# Shaping a minibinder against RecO

The target is RecO, a bacterial protein involved in DNA repair by recombination. The site is a largely helical surface bordered by loops, with both nonpolar and charged side chains.

Target sequence: MESWRDHGIVLAVRAHGEGGAVVSVLTETYGRHAGYVRGAGSSRLRGILEPGNLVQVEWRSRVADQLGSFAIEPERAITGPLLSDPLKLAALTSACALCDFALPEREAHPGLFHGLLALLDTMGNDDIWGAAYVMWEIAFMRELGFGLDFSRCVAGGDSNRLAYISPKSGRAVSVDAAAPYKEKLLPLPGFLKSPGLDGAGEAGMDDVLTGLKMNAYFLEHWVFVHHSRGLPEPRLILQDRFDRLGRAA

The starting design, a minibinder of 67 residues: LKRTPKLEGLSPKERREELMRKAAQYIALSYVLIKINKGFESGDPEMIKNLKEYIKYWKKEYKRLKQ

Backbone model:
């Protein structure tokens, strides 16, 4: 008999059999882990088993590499307050899908667990949550070994004037060094630009969309390069919603 | 979440207020980003350093604009 008990963020819930589901969780110390939940459609569990909620999870299995079963208790209901905001719900769904599709099973990522909780805690701040989502994706990529570098100009320019990022290297480029190659570079959103530059510090919808487009490139070409379908659909939906809001204004 | 307002066409008072709001917003964002980046095993100490320098810069700007 193999077992553990941990904190878990629900990533996905898939109905399975009669009244049960296979649930994927991101745990604090045991990584991304799946397990079977009996009675997952019951009134008690229905509100608990939502992607984004924090639960206490106990896993049990006869052998370590089998699916096993989960016993679930609520810890913190994060998802419910967001249901009335479709854009925040899309971002939460996207973050959960990125974790569920890209993380190796049962590999510990305690920092990502806490980073995801920190992102979810920002959803109450309408001024900054979109920029926080973009920055969470950057941290997510770094945790998987795909770190972007905003510390210096890769092309030898003024590292106090960073405004672009090279899609080839994932390293920032200054305004002066970018001039001959601007069409080949990705623009930085305002909240990633060096202070003092035009638009620096901005974190509105347009800057969030710029950051989502930047991250989509690296997610697709580095993290999901071997994924036949490219980016997870929830991530595409999130970006499309921001793009539509930008055009509608 | 809101669209960044244009500074063109704003009165001097309105421009000052908007710039102060932007500075406060970036300070708050930078603290959240430090929290998000802490705890990662492969954490980026240069990112955290840059965020702390950005906080210092925007706090100075906020104080200047408030005068």

Nothing here is measured: all structures and outcomes are computed predictions. Each trial makes one substitution in the running best, initially the starting design, and is judged against it.

## Helix 1 against the target

Would ordering I to T at position 36 give a better binder? No, it gives a worse predicted binder. The binder's I36, on helix 1, rests against target A118 and W136. With threonine, the model cannot place the binder reliably. A smaller, more polar side chain probably suits this nonpolar patch less well, and I36 stays.

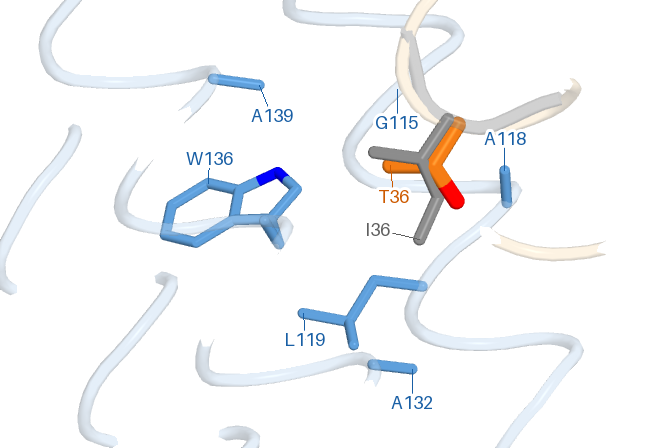
I to T at position 36 near target A118, L119 and W136, with the old side chain gray, the new one orange and target residues blue. Throughout, dashed lines are the polar contacts of just the one model drawn; the text follows the consensus of the predictions, so the two can differ.

Does L to M at position 33 compromise recognition of the target? No, predicted recognition improves. On helix 1, L33 touches target A132 and M135, whereas methionine keeps only M135. Elsewhere, binder Q25 gains contact with target I128. The flexible, unbranched side chain may let the helix settle differently, though the contacts alone do not explain the gain. M33 is carried forward.

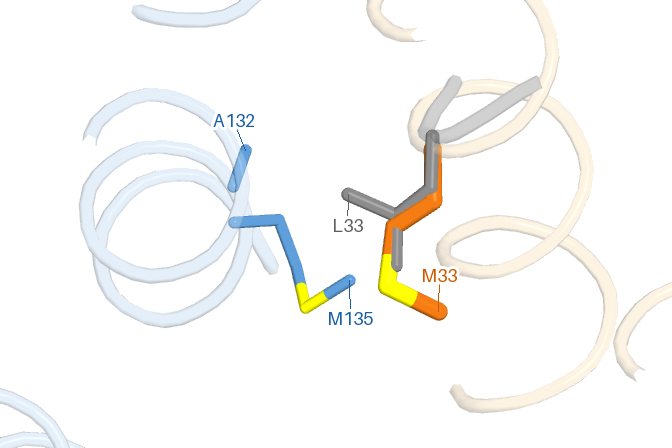
L to M at position 33, beside target A132 and M135.

Is there any binding benefit from K to Q at position 22? Yes, there is a predicted benefit. K22 on helix 1 forms a salt bridge with target E202, while glutamine only grazes target G201 and E202. Binder R3 and Q25 gain hydrogen bonds to the backbones of target L245 and D127, respectively, although binder L1, R3 and Q25 lose some packing. Those bonds may outweigh the lost charge pair. Q22 joins the running best.

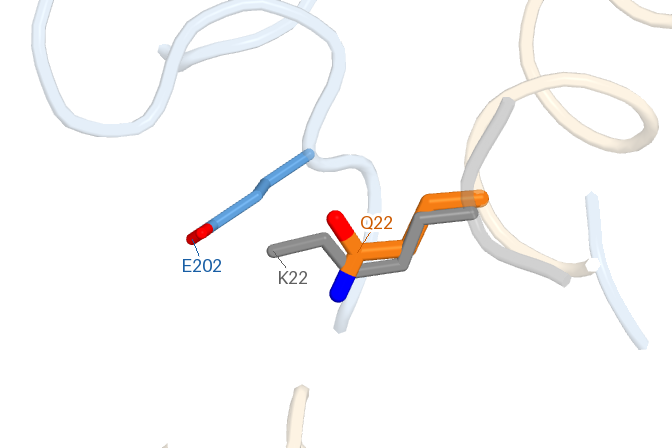
K to Q at position 22, beside target E202.

Would you expect I to N at position 36 to destabilise the complex? Yes, the modelled complex is likely destabilised, and by a wide margin. Isoleucine's packing against target A118 and W136 gives way to an uncertain placement of the binder. Asparagine is similar in size, which suggests that its polar amide is a poor replacement for hydrocarbon here. I36 is retained.

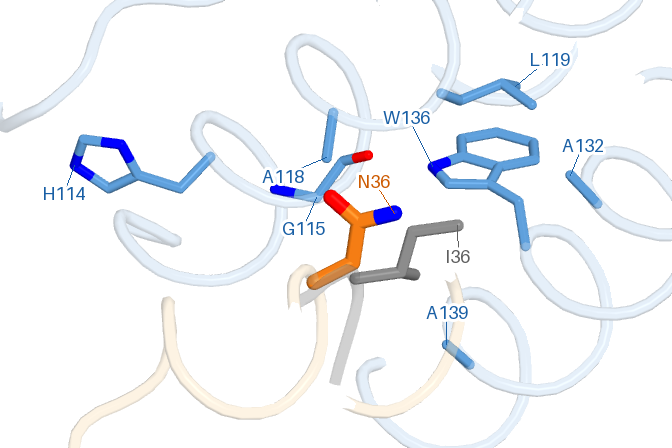
I to N at position 36, laid onto the earlier design's pose near target A118, L119 and W136.

## The N-terminal loop and helix 1

True or false: L to V at position 1 weakens binding? True, predicted binding is weaker. L1, in the binder's N-terminal loop, nestles against target W129, M205 and F242, and its backbone hydrogen-bonds to that of target D126. Valine keeps the packing partners but loses the bond, and binder R3, Q25 and Y26 also lose bonds to the target backbone. The shorter side chain may pull the loop out of register. L1 stays.

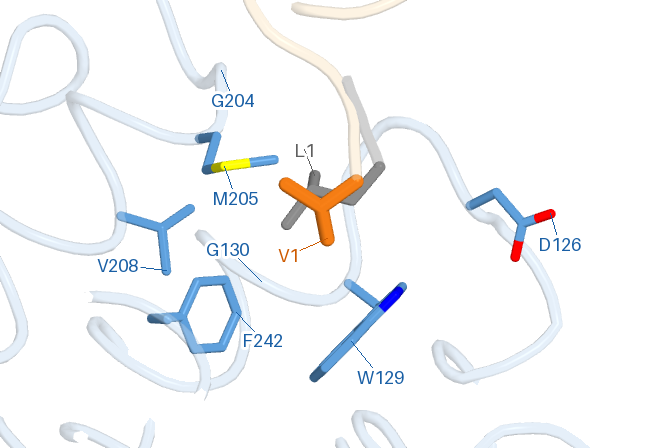
L to V at position 1, among target D126, W129, M205 and F242.

Is L to M at position 29 neutral as far as binding goes? No, it is predicted to be highly detrimental. L29 on helix 1 fits against target I128, A131, A132 and F191, but methionine holds only I128 and A131. Binder Y26 also loses its hydrogen bond to the target F191 backbone, and a new salt bridge from binder K35 to target D121 does not compensate. Leucine's branched shape seems to fill this spot better, and it is kept.

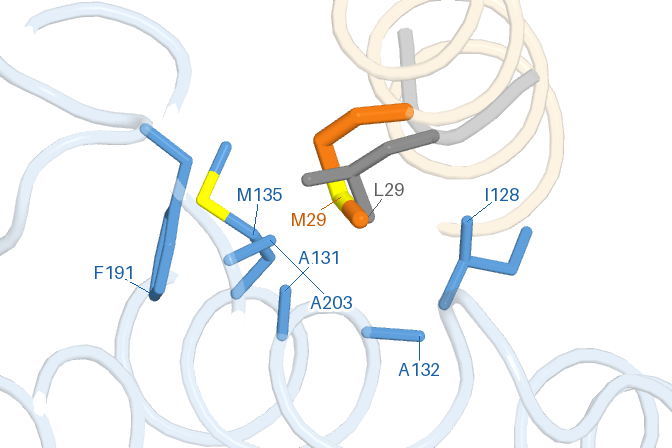
L to M at position 29, among target I128, A131, A132 and F191.

Would ordering I to S at position 36 improve on the running best? No, it is expected to give a far worse binder. Where isoleucine meets target A118 and W136, serine offers only a short, polar side chain, and no dependable binding arrangement emerges. Loss of nonpolar bulk is the likely cause, and the substitution is dropped.

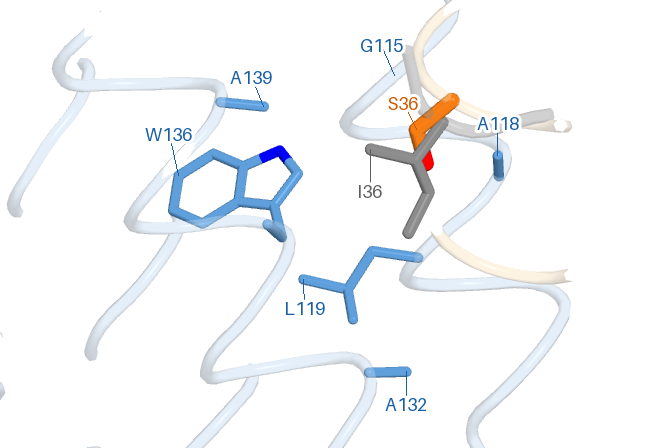
I to S at position 36, laid onto the earlier design's pose near target A118, A132 and W136.

Does R to T at position 3 compromise recognition of the target? Yes, recognition suffers in the prediction. From the binder's loop, R3 forms a salt bridge with target D206 and hydrogen bonds to the backbone of target L245 and G246. Threonine merely brushes target M205, and binder L1, K2 and Y26 lose hydrogen bonds, although K2 gains a salt bridge with target D127. Arginine's reach and charge probably help anchor the loop, and R3 remains.

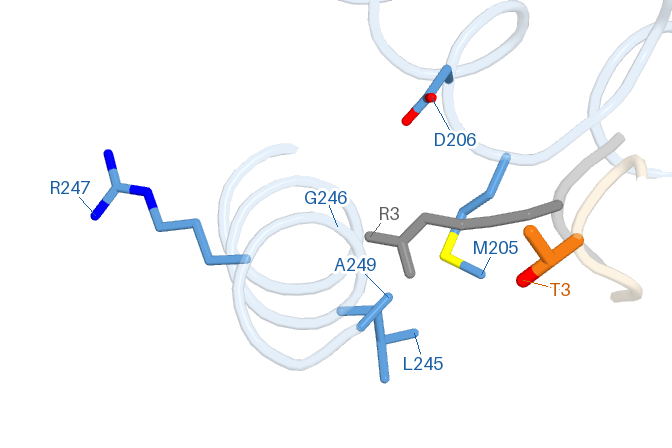
R to T at position 3, near target M205, D206, L245 and G246.

Is there any binding benefit from R to N at position 21? None, it is a large predicted liability. R21 on helix 1 has no persistent contact with the target, yet with asparagine the binder's position becomes uncertain. The contacts do not explain this. Asparagine's low helix propensity or the lost positive charge might contribute. R21 stays.

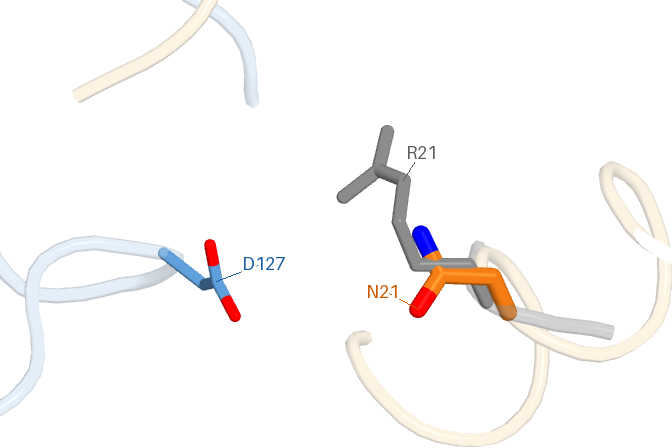
R to N at position 21, with target D127.

Would you expect I to T at position 36 to destabilise the complex now that the binder carries M33 and Q22? Yes, the computed complex is likely much less stable. Isoleucine still lies against target A118 and W136, and threonine again leaves no trustworthy placement. The preference for a sizeable nonpolar side chain appears to hold in both backgrounds, and I36 is kept.

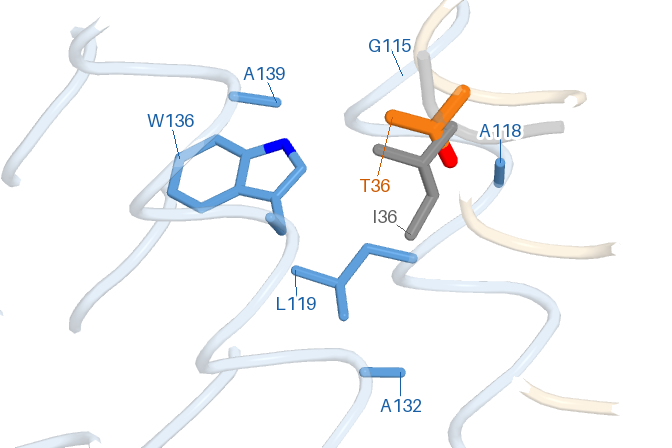
I to T at position 36, near target G115, A118 and W136.

## Helix 2 and the edges of the site

True or false: N to V at position 50 weakens binding? False, predicted binding barely shifts. N50 on helix 2 only skims target S151, while valine packs against it. Binder M47 gains contact with target M135, but binder Q25 loses its hydrogen bond to the target D127 backbone. These changes may cancel out, and the running best keeps N50.

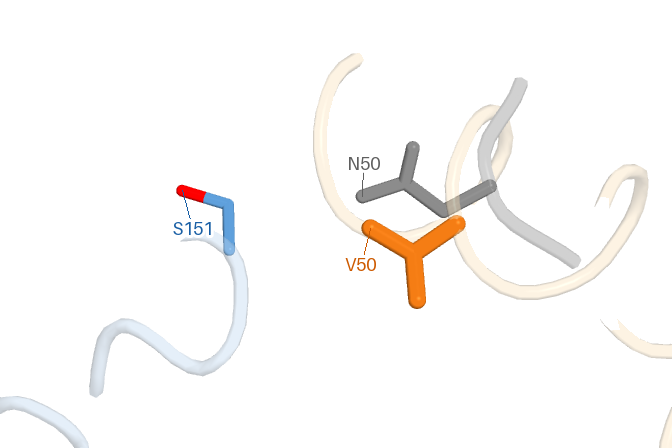
N to V at position 50, beside target S151.

Is Q to D at position 25 a neutral change for binding? No, the predicted effect is severely detrimental. Q25 on helix 1 hydrogen-bonds to the backbone of target D127 and touches target A203. With aspartate, the model finds no convincing way to seat the binder. The shorter side chain cannot donate a hydrogen bond, and its negative charge is probably repelled by target D127. Q25 stays.

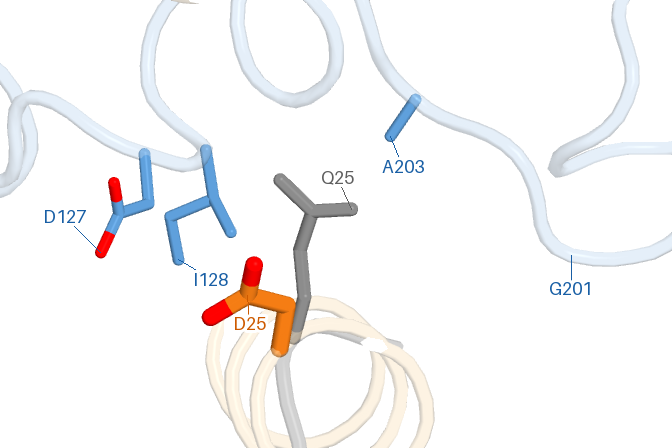
Q to D at position 25, near target D127, I128 and A203.

Would ordering T to S at position 4 give a better binder? No, it is predicted to be a worse one. Both residues touch target E202 from the binder's N-terminal loop. Binder Q25 loses its bond to target D127, but that also happens without penalty in the trial at position 50, so the contacts leave the result unexplained. Threonine's extra methyl group may help shape the loop, and T4 is retained.

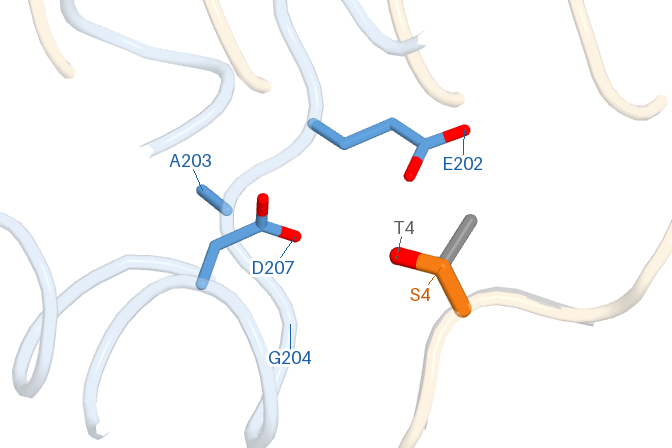
T to S at position 4, near target E202, G204 and D207.

Does A to K at position 28 compromise recognition of the target? No, modelled recognition improves. A28 on helix 1 scarcely reaches target I128, whereas lysine lies against it and forms a salt bridge with target D127. Binder I36 also gains contact with target L119, while binder R3 loses its bond to target L245. Lysine plausibly suits this target loop by offering both a hydrocarbon stem and a positive tip. K28 is carried forward.

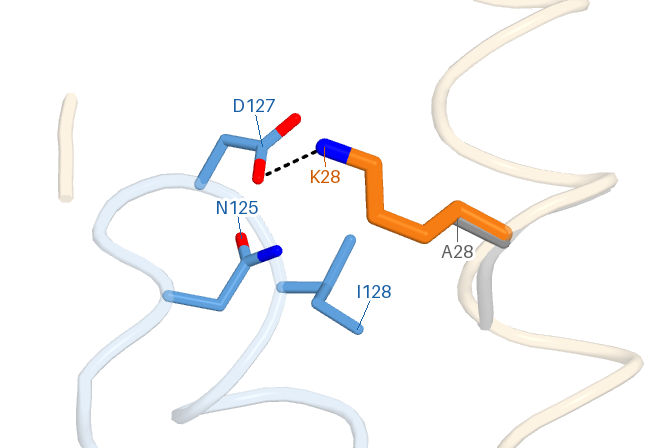
A to K at position 28, near target N125, D127 and I128.

Is there any binding benefit from G to S at position 39? Yes, the model predicts a benefit. At the end of helix 1, G39 makes only glancing contact with target P110 and G111. Serine rests against target H114, although binder I36 and F40 lose contact with target L119 and G111, respectively. A small side chain may fill space that glycine leaves empty, or steady the helix end. S39 joins the running best.

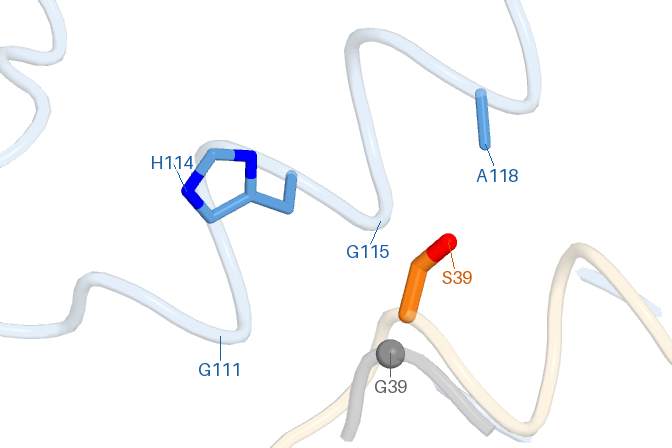
G to S at position 39, near target G111 and H114.

## The whole interface

The best design overall combines L to M at position 33, K to Q at position 22, A to K at position 28 and G to S at position 39. It is predicted to be far better than the starting design, and its interface is modelled with confidence.

Final sequence: LKRTPKLEGLSPKERREELMRQAAQYIKLSYVMIKINKSFESGDPEMIKNLKEYIKYWKKEYKRLKQ

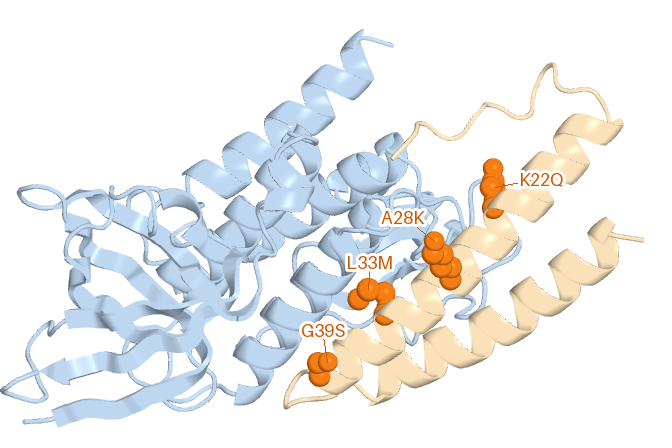
The final complex, with the target pale blue, the binder pale orange and side chains that differ from the start as orange spheres.

The predictions favor a nonpolar face on helix 1, with I36 against target A118, L29 against target I128, A131, A132 and F191, and M33 against target A132 and M135. Shape appears to matter, since methionine improves on leucine at position 33 but does far worse at 29. Binder V32, F40, M47, Y54, Y57 and W58 extend the packing, and binder D44 pairs with target R142, though no trial tests these positions.

In the binder's N-terminal loop, the predictions favor leucine at position 1 against target W129, M205 and F242, arginine at 3 beside target D206, and threonine at 4. Near target D127, they favor a neutral hydrogen-bonding glutamine at binder position 25 and a positive lysine at 28. They also prefer Q22 and S39 in the binder, while position 50 accepts asparagine or valine.

The predictions argue against smaller or polar side chains at binder position 36, aspartate at 25, shortened side chains at 1, 3 and 4, and asparagine at 21, even though the arginine there has no lasting contact with RecO.